# Editing a minibinder against a Streptomyces GyrI-like protein

The target was a GyrI-like domain-containing protein from Streptomyces.

Target sequence: LGRTQLAVEALRELLDPEAERTAALDVMPAQQVFAVSLDVPEGADLSWYDSAMRDLDAAAGRRPVLPAGGRYEHELFTEGHGRATVYLPADVPLPPGAPDTVRELRLPRRTAVVATHLGPHDDLDLTYGAVGSFAARNGLRAQSIVEEVYLVGPRDTDEPDRWRTLVAWLVEPDAD

Starting binder sequence: MSNIFKLTALYIELAEHEYELNEFLDAYDSGSDMSDEETEEKAEEFKEKYQKIMKKIEEAKKEQ

Modelled complex:
């Protein structure tokens, strides 16, 4: 190989070749949810998430079969604080006694690069890296909207090694 | 938790850079008319920016 070709191939190797085995392009269906939306302050611990889930559980009356999730918009990352929406699947109208922080929301049909993260969340960044590399290798522009769907989470088991989290990074063009 | 949003933001920055890097690679594969020297210079620039972003990620992980 010539020197120029070697330089280009070295650059190509920076793109994660295993992303194609870890991540996939998918369509997340439109979904009716109970939701709590809030501005997350910079440096926050998990109390905002725990509070949102407590209100959602009160609205649902009992745990639904489908998993809870979170949706995080761009300002959360770039402004040091930002909009988050914690949601719980809903197949019934919001009951009259539900907390006033909870509203009905329909999540749109959306295209995303997805990957399932196994185990504790302390290395969740590797999964974000894989979905980002997949988008790059496939010419997809990742948006700054991400979702986490807690397929098996603390609500389901006290064994973090059994947790399963779907990471979904929305890509352009999205189904508007 | 305070670092989870910082890490996510850095991975967004990385993904944006990887997208531009892939566009450069596609242009090269398609027969760019840049000279060898220009190609090598741009490849080094993309590599250096990639390494800077990865360093920020590594530093953010140490703060957890």
């Amino acid at each position: 190989l010539g020197r120029t070709q070697l330089a280009v191939e070295a650059l190509r190797e920076l793109l994660d070749p295993e992303a194609e085995r870890t991540a996939a392009l998918d369509v997340m269906p439109a979904q009716q949810v109970f939701a709590v939306s809030l501005d997350v302050p910079e440096g926050a611990d998990l109390s905002w998430y725990d509070s949102a889930m407590r209100d959602l559980d009160a609205a649902a009356g009992r745990r639904p079969v489908l998993p809870a999730g979170g949706r995080y918009e761009h300002e959360l990352f770039t402004e040091g604080h930002g909009r988050a929406t914690v949601y719980l699947p809903a197949d019934v109208p919001l009951p009259p006694g539900a907390p006033d922080t909870v509203r009905e929301l329909r999540l749109p049909r959306r295209t995303a690069v997805v990957a399932t993260h196994l185990g504790p969340h302390d290395d969740l960044d590797l999964t974000y890296g894989a979905v980002g590399s997949f988008a790059a290798r496939n010419g997809l522009r990742a948006q700054s909207i991400v979702e986490e769907v807690y397929l098996v989470g603390p609500r389901d088991t006290d064994e973090p090694d059994r947790w399963r989290t779907l990471v979904a990074w929305l890509v352009e063009p999205d189904a508007d | 938790m305070s670092n989870i949003f910082k890490l996510t933001a850095l991975y967004i920055e990385l993904a944006e850079h990887e997208y531009e890097l892939n566009e450069f690679l596609d242009a090269y594969d398609s027969g760019s008319d840049m000279s060898d020297e220009e190609t090598e210079e741009k490849a080094e620039e993309f590599k250096e920016k990639y390494q800077k972003i990865m360093k920020k990620i590594e530093e953010a992980k140490k703060e957890q």

All structures and binding effects described here came from computation, not from measurement.

## The binder's first helix

Where F5N was made, the binder's predicted affinity was essentially preserved. Neither the aromatic Phe5 nor the polar Asn5 gave the binder a reliable placement on the target, so there were no contacts to compare. The starting design remained the parent sequence.

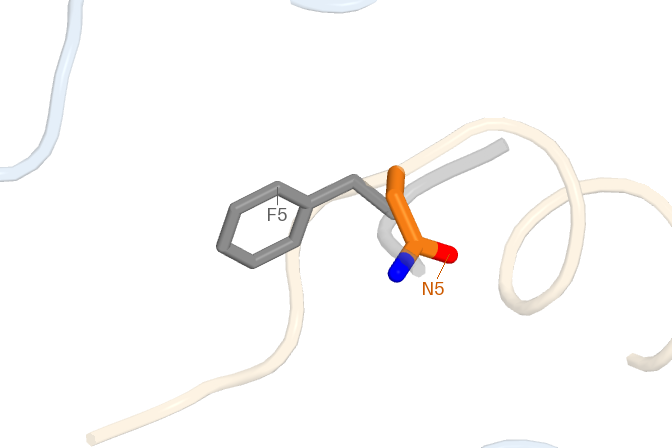
Close-up of F5N with the old binder overlaid on the new pose, in the scheme of old side chain gray, new one orange and target residues blue, though no target residue is near enough to appear. Dashes in these pictures mark polar contacts in a single prediction; the text goes by what most predictions agree on, which may be fewer bonds.

Introducing T8I gave a large improvement in predicted binding. The binder now settled into a defined pose, with Ile8 against the target's Phe77, Asp125 and Tyr128. Isoleucine trades threonine's hydroxyl for more hydrocarbon, which probably suited the two aromatic rings. This mutant became the parent sequence.

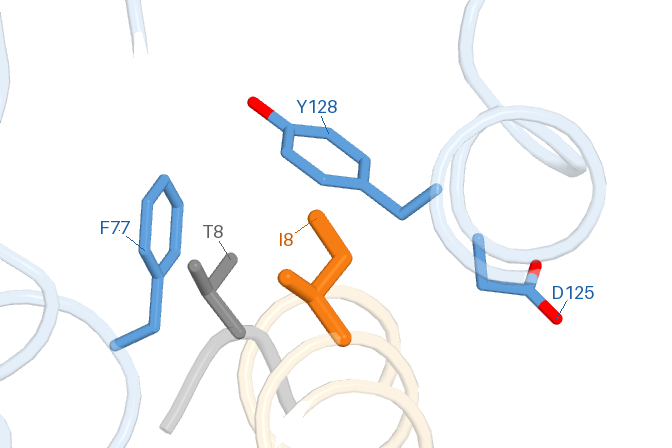
T8I with the target's Phe77, Asp125 and Tyr128.

Relative to the parent sequence, L25E was predicted to bind far worse. Binder Leu25 had rested on the target's Leu11 and Arg12, and with Glu25 the pose became uncertain. Although glutamate can pair with arginine, this spot apparently needed nonpolar packing more. Leu25 stayed.

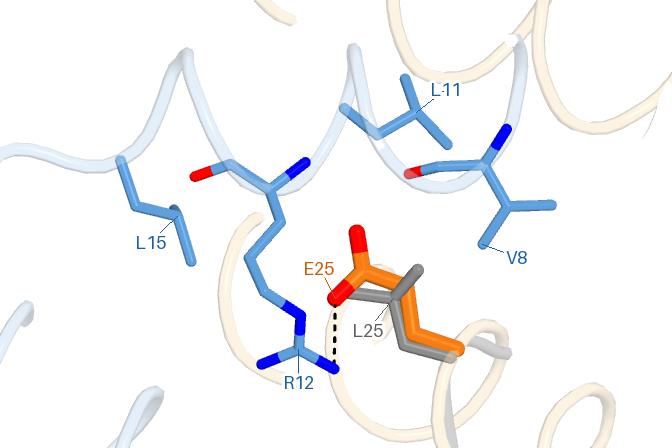
L25E with the target's Val8, Leu11, Arg12 and Leu15.

With L21I+E23Q, binding was expected to be comparable. Binder Ile21 covered the target's Leu11 and Leu15 as leucine had, while Gln23 gave up only a glancing contact with the target's Arg141. Little had changed, and neither edit was kept.

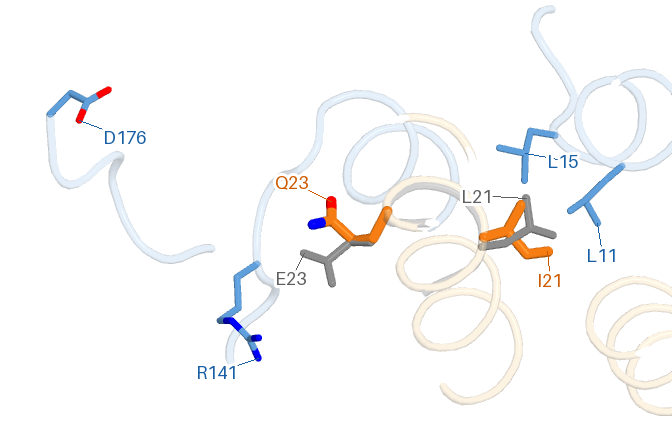
L21I+E23Q with the target's Leu11, Leu15, Arg141 and Asp176.

In the F5M mutant, the modelled association was about as strong as in the parent sequence. Binder Phe5 had leaned on the target's Phe77, and the flexible, nonpolar Met5 reached both Phe77 and Leu76. Binder Lys61 also gained a salt bridge to the target's Asp125. These additions brought no clear benefit, so Phe5 remained.

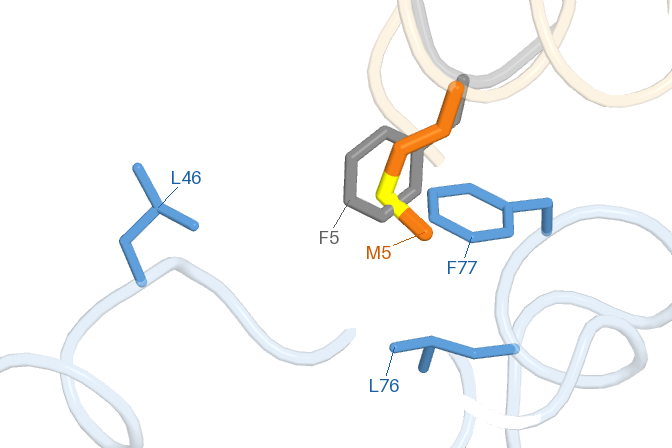
F5M with the target's Leu46, Leu76 and Phe77.

## Along the target's helices

Where N22E+Q51E was made, predicted affinity fell sharply. Binder Asn22 had hydrogen-bonded to the backbone of the target's Ala136. Glu22 lay against the target's Leu15, Ala136 and Arg137 but lacked that bond, as a carboxylate cannot donate one. Binder Ile12 also left the target's His74. Position 51, in the binder's second helix, had no lasting contact either way, making position 22 the likelier but unproven cause. Both edits were dropped.

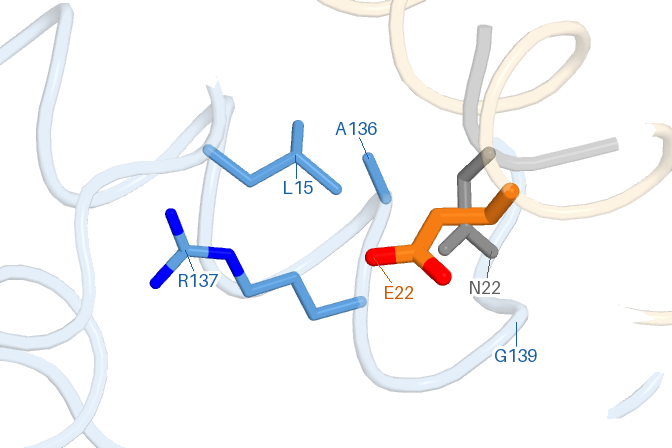
N22E with the target's Leu15, Ala136, Arg137 and Gly139.

Introducing I8T+K47L brought a steep decline in predicted binding, and the binder lost its defined pose. The edits removed Ile8, which had sat on the target's Phe77, Asp125 and Tyr128, and Lys47, which had touched the target's Leu14. The result fitted the earlier behaviour of Thr8, although Leu47 may have contributed. The mutant was discarded.

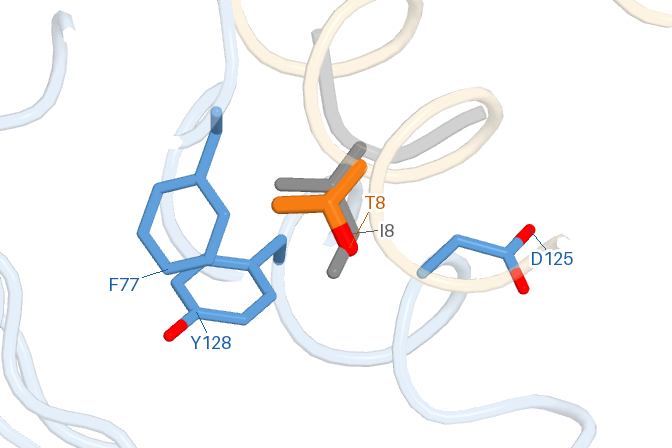
I8T with the target's Phe77, Asp125 and Tyr128.

Compared with the parent sequence, A9Q was predicted to bind much more weakly. Binder Ala9 had fitted against the target's Phe77 and Thr78. Gln9 hydrogen-bonded to the Phe77 backbone but lost Thr78, while binder Phe5 and Tyr19 came away from the target's Phe77 and Gly139, respectively. The longer side chain seemed to disturb the seating of the helix, and it was not kept.

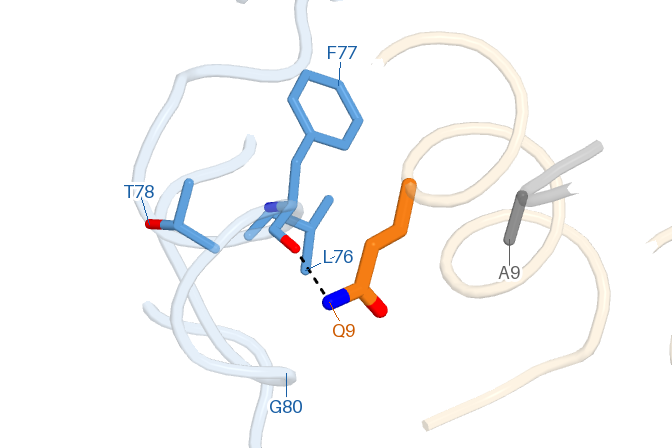
A9Q with the target's Leu76, Phe77, Thr78 and Gly80.

With D29Y+T39F, binding was expected to be poorer. Binder Asp29 had formed a salt bridge with the target's Arg12, which Tyr29 replaced with a hydrogen bond and packing on Arg12 and Val8. In the binder's second helix, Thr39 had packed on the target's Thr4, whereas Phe39 only grazed it. Either change might have outweighed the contacts gained elsewhere, and both were set aside.

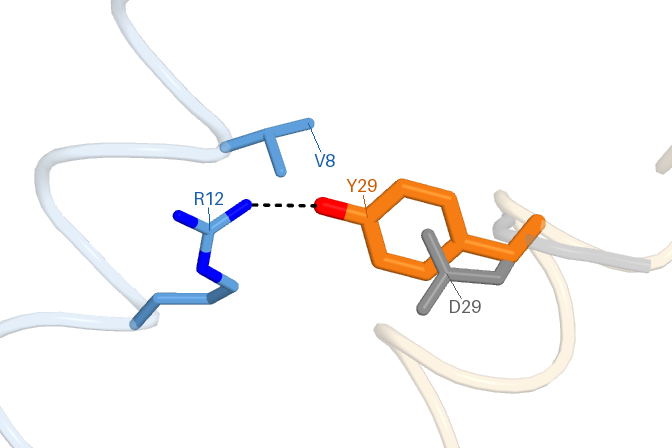
D29Y with the target's Val8 and Arg12.

## Around the target's Asp125 and Ser133

In the Y11Q+Y50H mutant, the computed association was far stronger than in the parent sequence. Binder Gln11 kept tyrosine's contacts with the target's Asp125 and Gly129 and added Tyr128. Binder His50 stayed on the target's Leu14 but lost tyrosine's hydrogen bond to its backbone. Binder Ala43 gained the target's Leu11, and Gln64 bonded to the backbone of the target's Asp122. Smaller side chains may have let both helices settle better, though neither edit could be credited alone. This became the parent sequence.

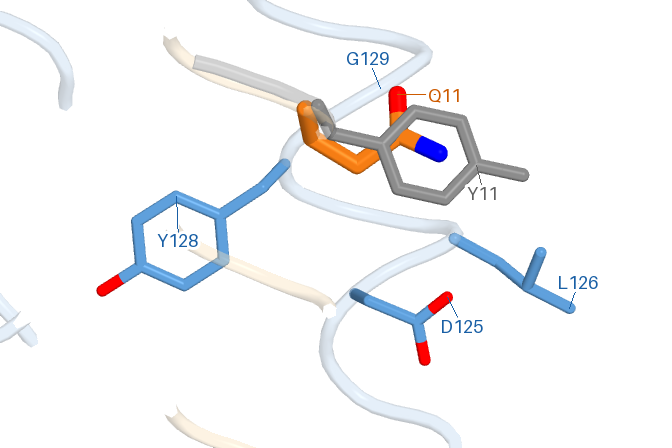
Y11Q with the target's Asp125, Leu126, Tyr128 and Gly129.

Where I4V+E18P was made, predicted affinity plunged, and no dependable pose remained. Binder Ile4 had packed along the target's Asp123, Leu124 and Asp125, while Glu18 had touched the target's Leu15 and hydrogen-bonded to Ser133. Valine offers less reach, and proline in mid-helix breaks backbone hydrogen bonding. Helix distortion was a plausible cause, and neither edit was retained.

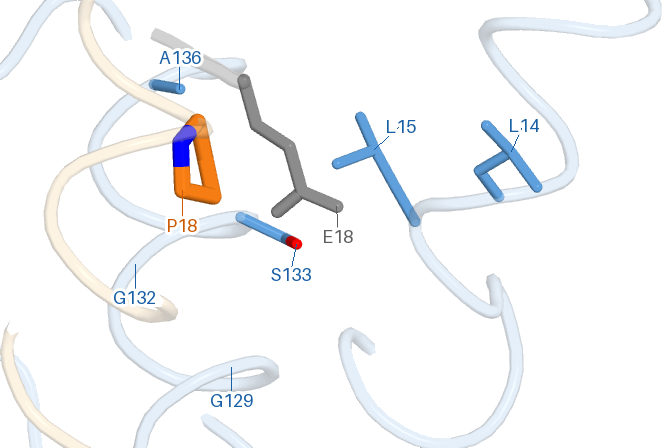
E18P with the target's Leu14, Leu15, Gly129, Gly132, Ser133 and Ala136.

Introducing A9G+E18L improved predicted binding. Binder Gly9 only brushed the target's Phe77 and Thr78, where alanine had packed. Binder Leu18 gave up glutamate's hydrogen bond to the target's Ser133 and packed on Ser133 and Leu15. Binder Phe5, Ile8 and Tyr19 gained the target's Leu46, Leu124 and Ala136, respectively. Extra room at position 9, a nonpolar residue at 18, or both may have helped. The pair was carried forward.

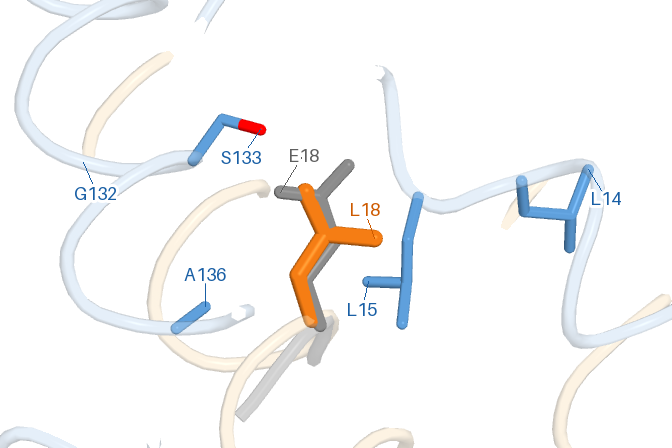
E18L with the target's Leu14, Leu15, Gly132, Ser133 and Ala136.

Relative to the parent sequence, A15G+K61R was predicted to bind better. Binder Ala15 had pressed on the target's Gly132 and Trp169, which Gly15 merely skimmed. Near the end of the binder's second helix, Arg61 turned lysine's faint contact with the target's Asp125 into a salt bridge. Binder Gln11 and Glu16 gained hydrogen bonds to the target's Asp125 and His74, respectively, and binder Ile12 reached the target's Tyr128. A closer approach and better charge pairing were both plausible reasons. This mutant became the parent sequence.

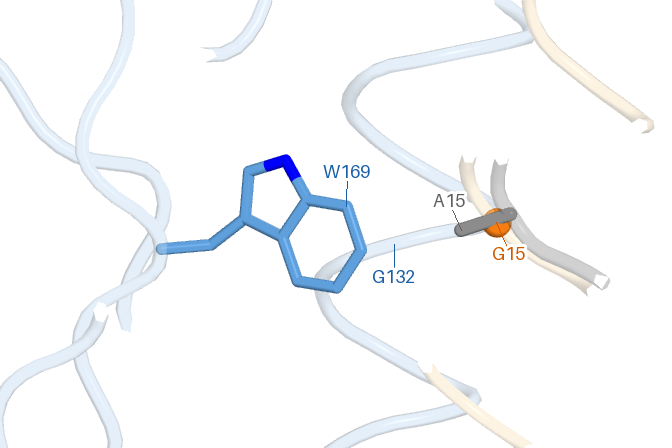
A15G with the target's Gly132 and Trp169.

## The flanks of the interface

With E16I+N22F, binding was expected to be similar. Binder Ile16 exchanged a hydrogen bond to the target's His74 for packing on Trp169. Binder Phe22 gave up the bond to the target's Ala136 backbone and lay on Gly139, while binder Glu23 gained a salt bridge to the target's Arg141. The gains may have offset the losses. Losing the Ala136 bond was thus not always costly and could not alone explain the earlier Glu22 mutant. Neither edit was kept.

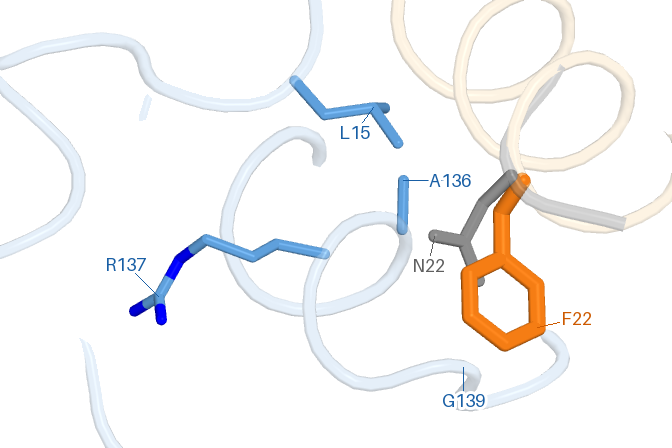
N22F with the target's Leu15, Ala136, Arg137 and Gly139.

In the F5M+D29T mutant, the modelled association roughly matched that of the parent sequence. Binder Met5 held the target's Phe77 but lost Leu46, and Thr29 replaced the salt bridge to the target's Arg12 with a hydrogen bond. That bridge therefore seemed dispensable, suggesting that bulk or the edit at position 39 had mattered in D29Y+T39F. The parent sequence was unchanged.

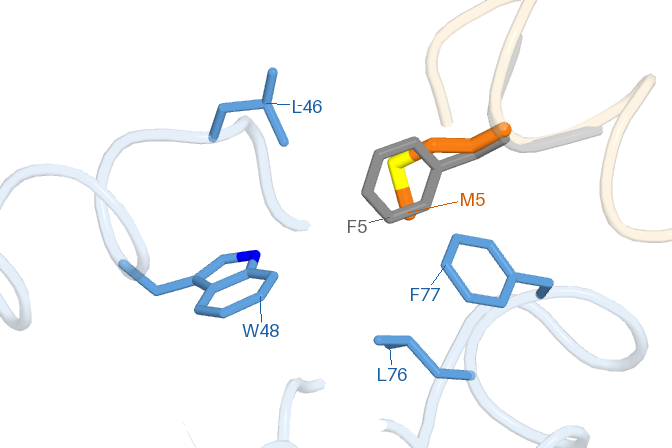
F5M with the target's Leu46, Trp48, Leu76 and Phe77.

Where E40Y+H50W was made in the second helix, predicted affinity held about level. Binder Glu40 had formed a salt bridge with the target's Arg3 and hydrogen bonds with Thr4. Tyr40 only packed on those residues and Ala7, but binder Asp36 took up hydrogen bonding to the target's Thr4, perhaps compensating. Binder Trp50 rested on the target's Leu14 as histidine had. The edits were not adopted.

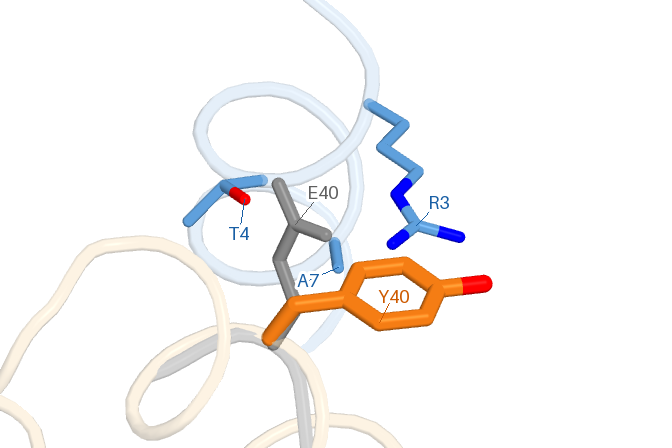
E40Y with the target's Arg3, Thr4 and Ala7.

## Beside the target's Tyr128

Introducing M1Y+I8W produced a large decline in predicted binding. At the binder's tip, Tyr1 lost methionine's faint contacts with the target's Val40, Ala44 and Gly80. Binder Trp8 kept all of isoleucine's partners and added the target's Glu148, but binder Ile4 lost the target's Asp123, Leu124 and Asp125. The bulky indole may have levered this end of the helix away, although it was not tested alone. Both edits were dropped.

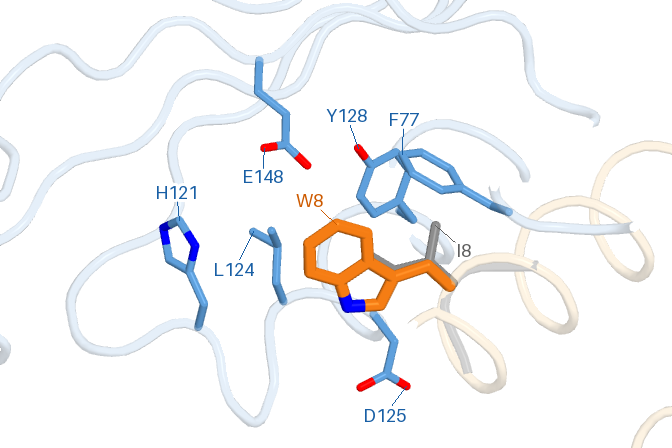
I8W with the target's Phe77, His121, Leu124, Asp125, Tyr128 and Glu148.

Compared with the parent sequence, F5N+Q11Y was predicted to bind worse. Binder Asn5 kept the target's Phe77 but lost Leu46. Binder Tyr11 touched the target's Leu126 but gave up Tyr128 and the hydrogen bond to Asp125, and binder Ile4 left the target's Leu124. This agreed with the earlier gain involving Gln11, but F5N could share the blame, since its neutral result had come from a binder without a settled pose. Neither edit was kept.

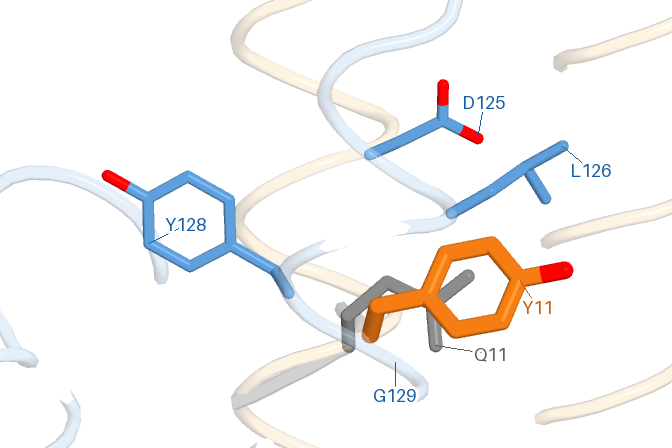
Q11Y with the target's Asp125, Leu126, Tyr128 and Gly129.

## What the target wants from a binder

The best design carried T8I, A9G, Y11Q, A15G, E18L, Y50H and K61R. It was predicted to bind far better than the start, with a confidently modelled interface.

Final binder sequence: MSNIFKLIGLQIELGEHLYELNEFLDAYDSGSDMSDEETEEKAEEFKEKHQKIMKKIEEARKEQ

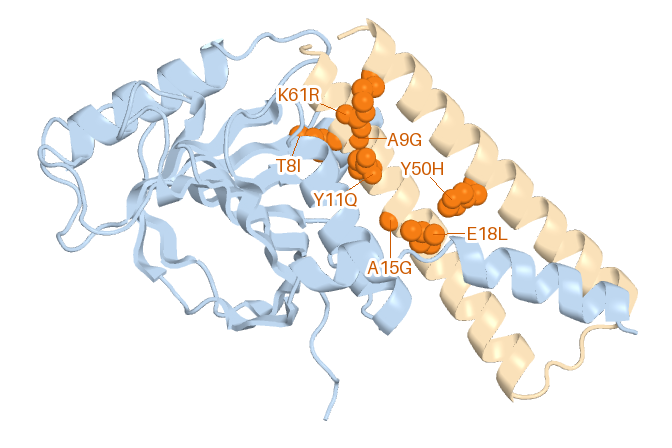
The final complex, with the target pale blue, the binder pale orange and side chains that differ from the start as orange spheres.

The predictions favored a medium-sized hydrophobic residue at binder position 8, against the target's Phe77, Leu124 and Tyr128, with binder Ile4 and Ile12 packing on either side. They also favored nonpolar cover for the target's Leu11 and Leu15, supplied by binder Leu25, Leu18 and leucine or isoleucine at 21. On evidence from paired edits, they preferred tiny residues at binder positions 9 and 15, and Gln11 and Arg61 as polar partners for the target's Asp125. Binder positions 5, 16, 29, 40 and 50 tolerated some variation.

The clearest things to avoid in the binder were threonine at 8, a long side chain such as glutamine at 9, and a negative charge at 25. Tryptophan at 8, tyrosine at 11, proline at 18 and glutamate at 22 appeared in mutants with poorer predicted binding, though always beside another edit. Overall, the predictions favored side chains that let the first helix lie snugly along the target over larger ones that added a local contact.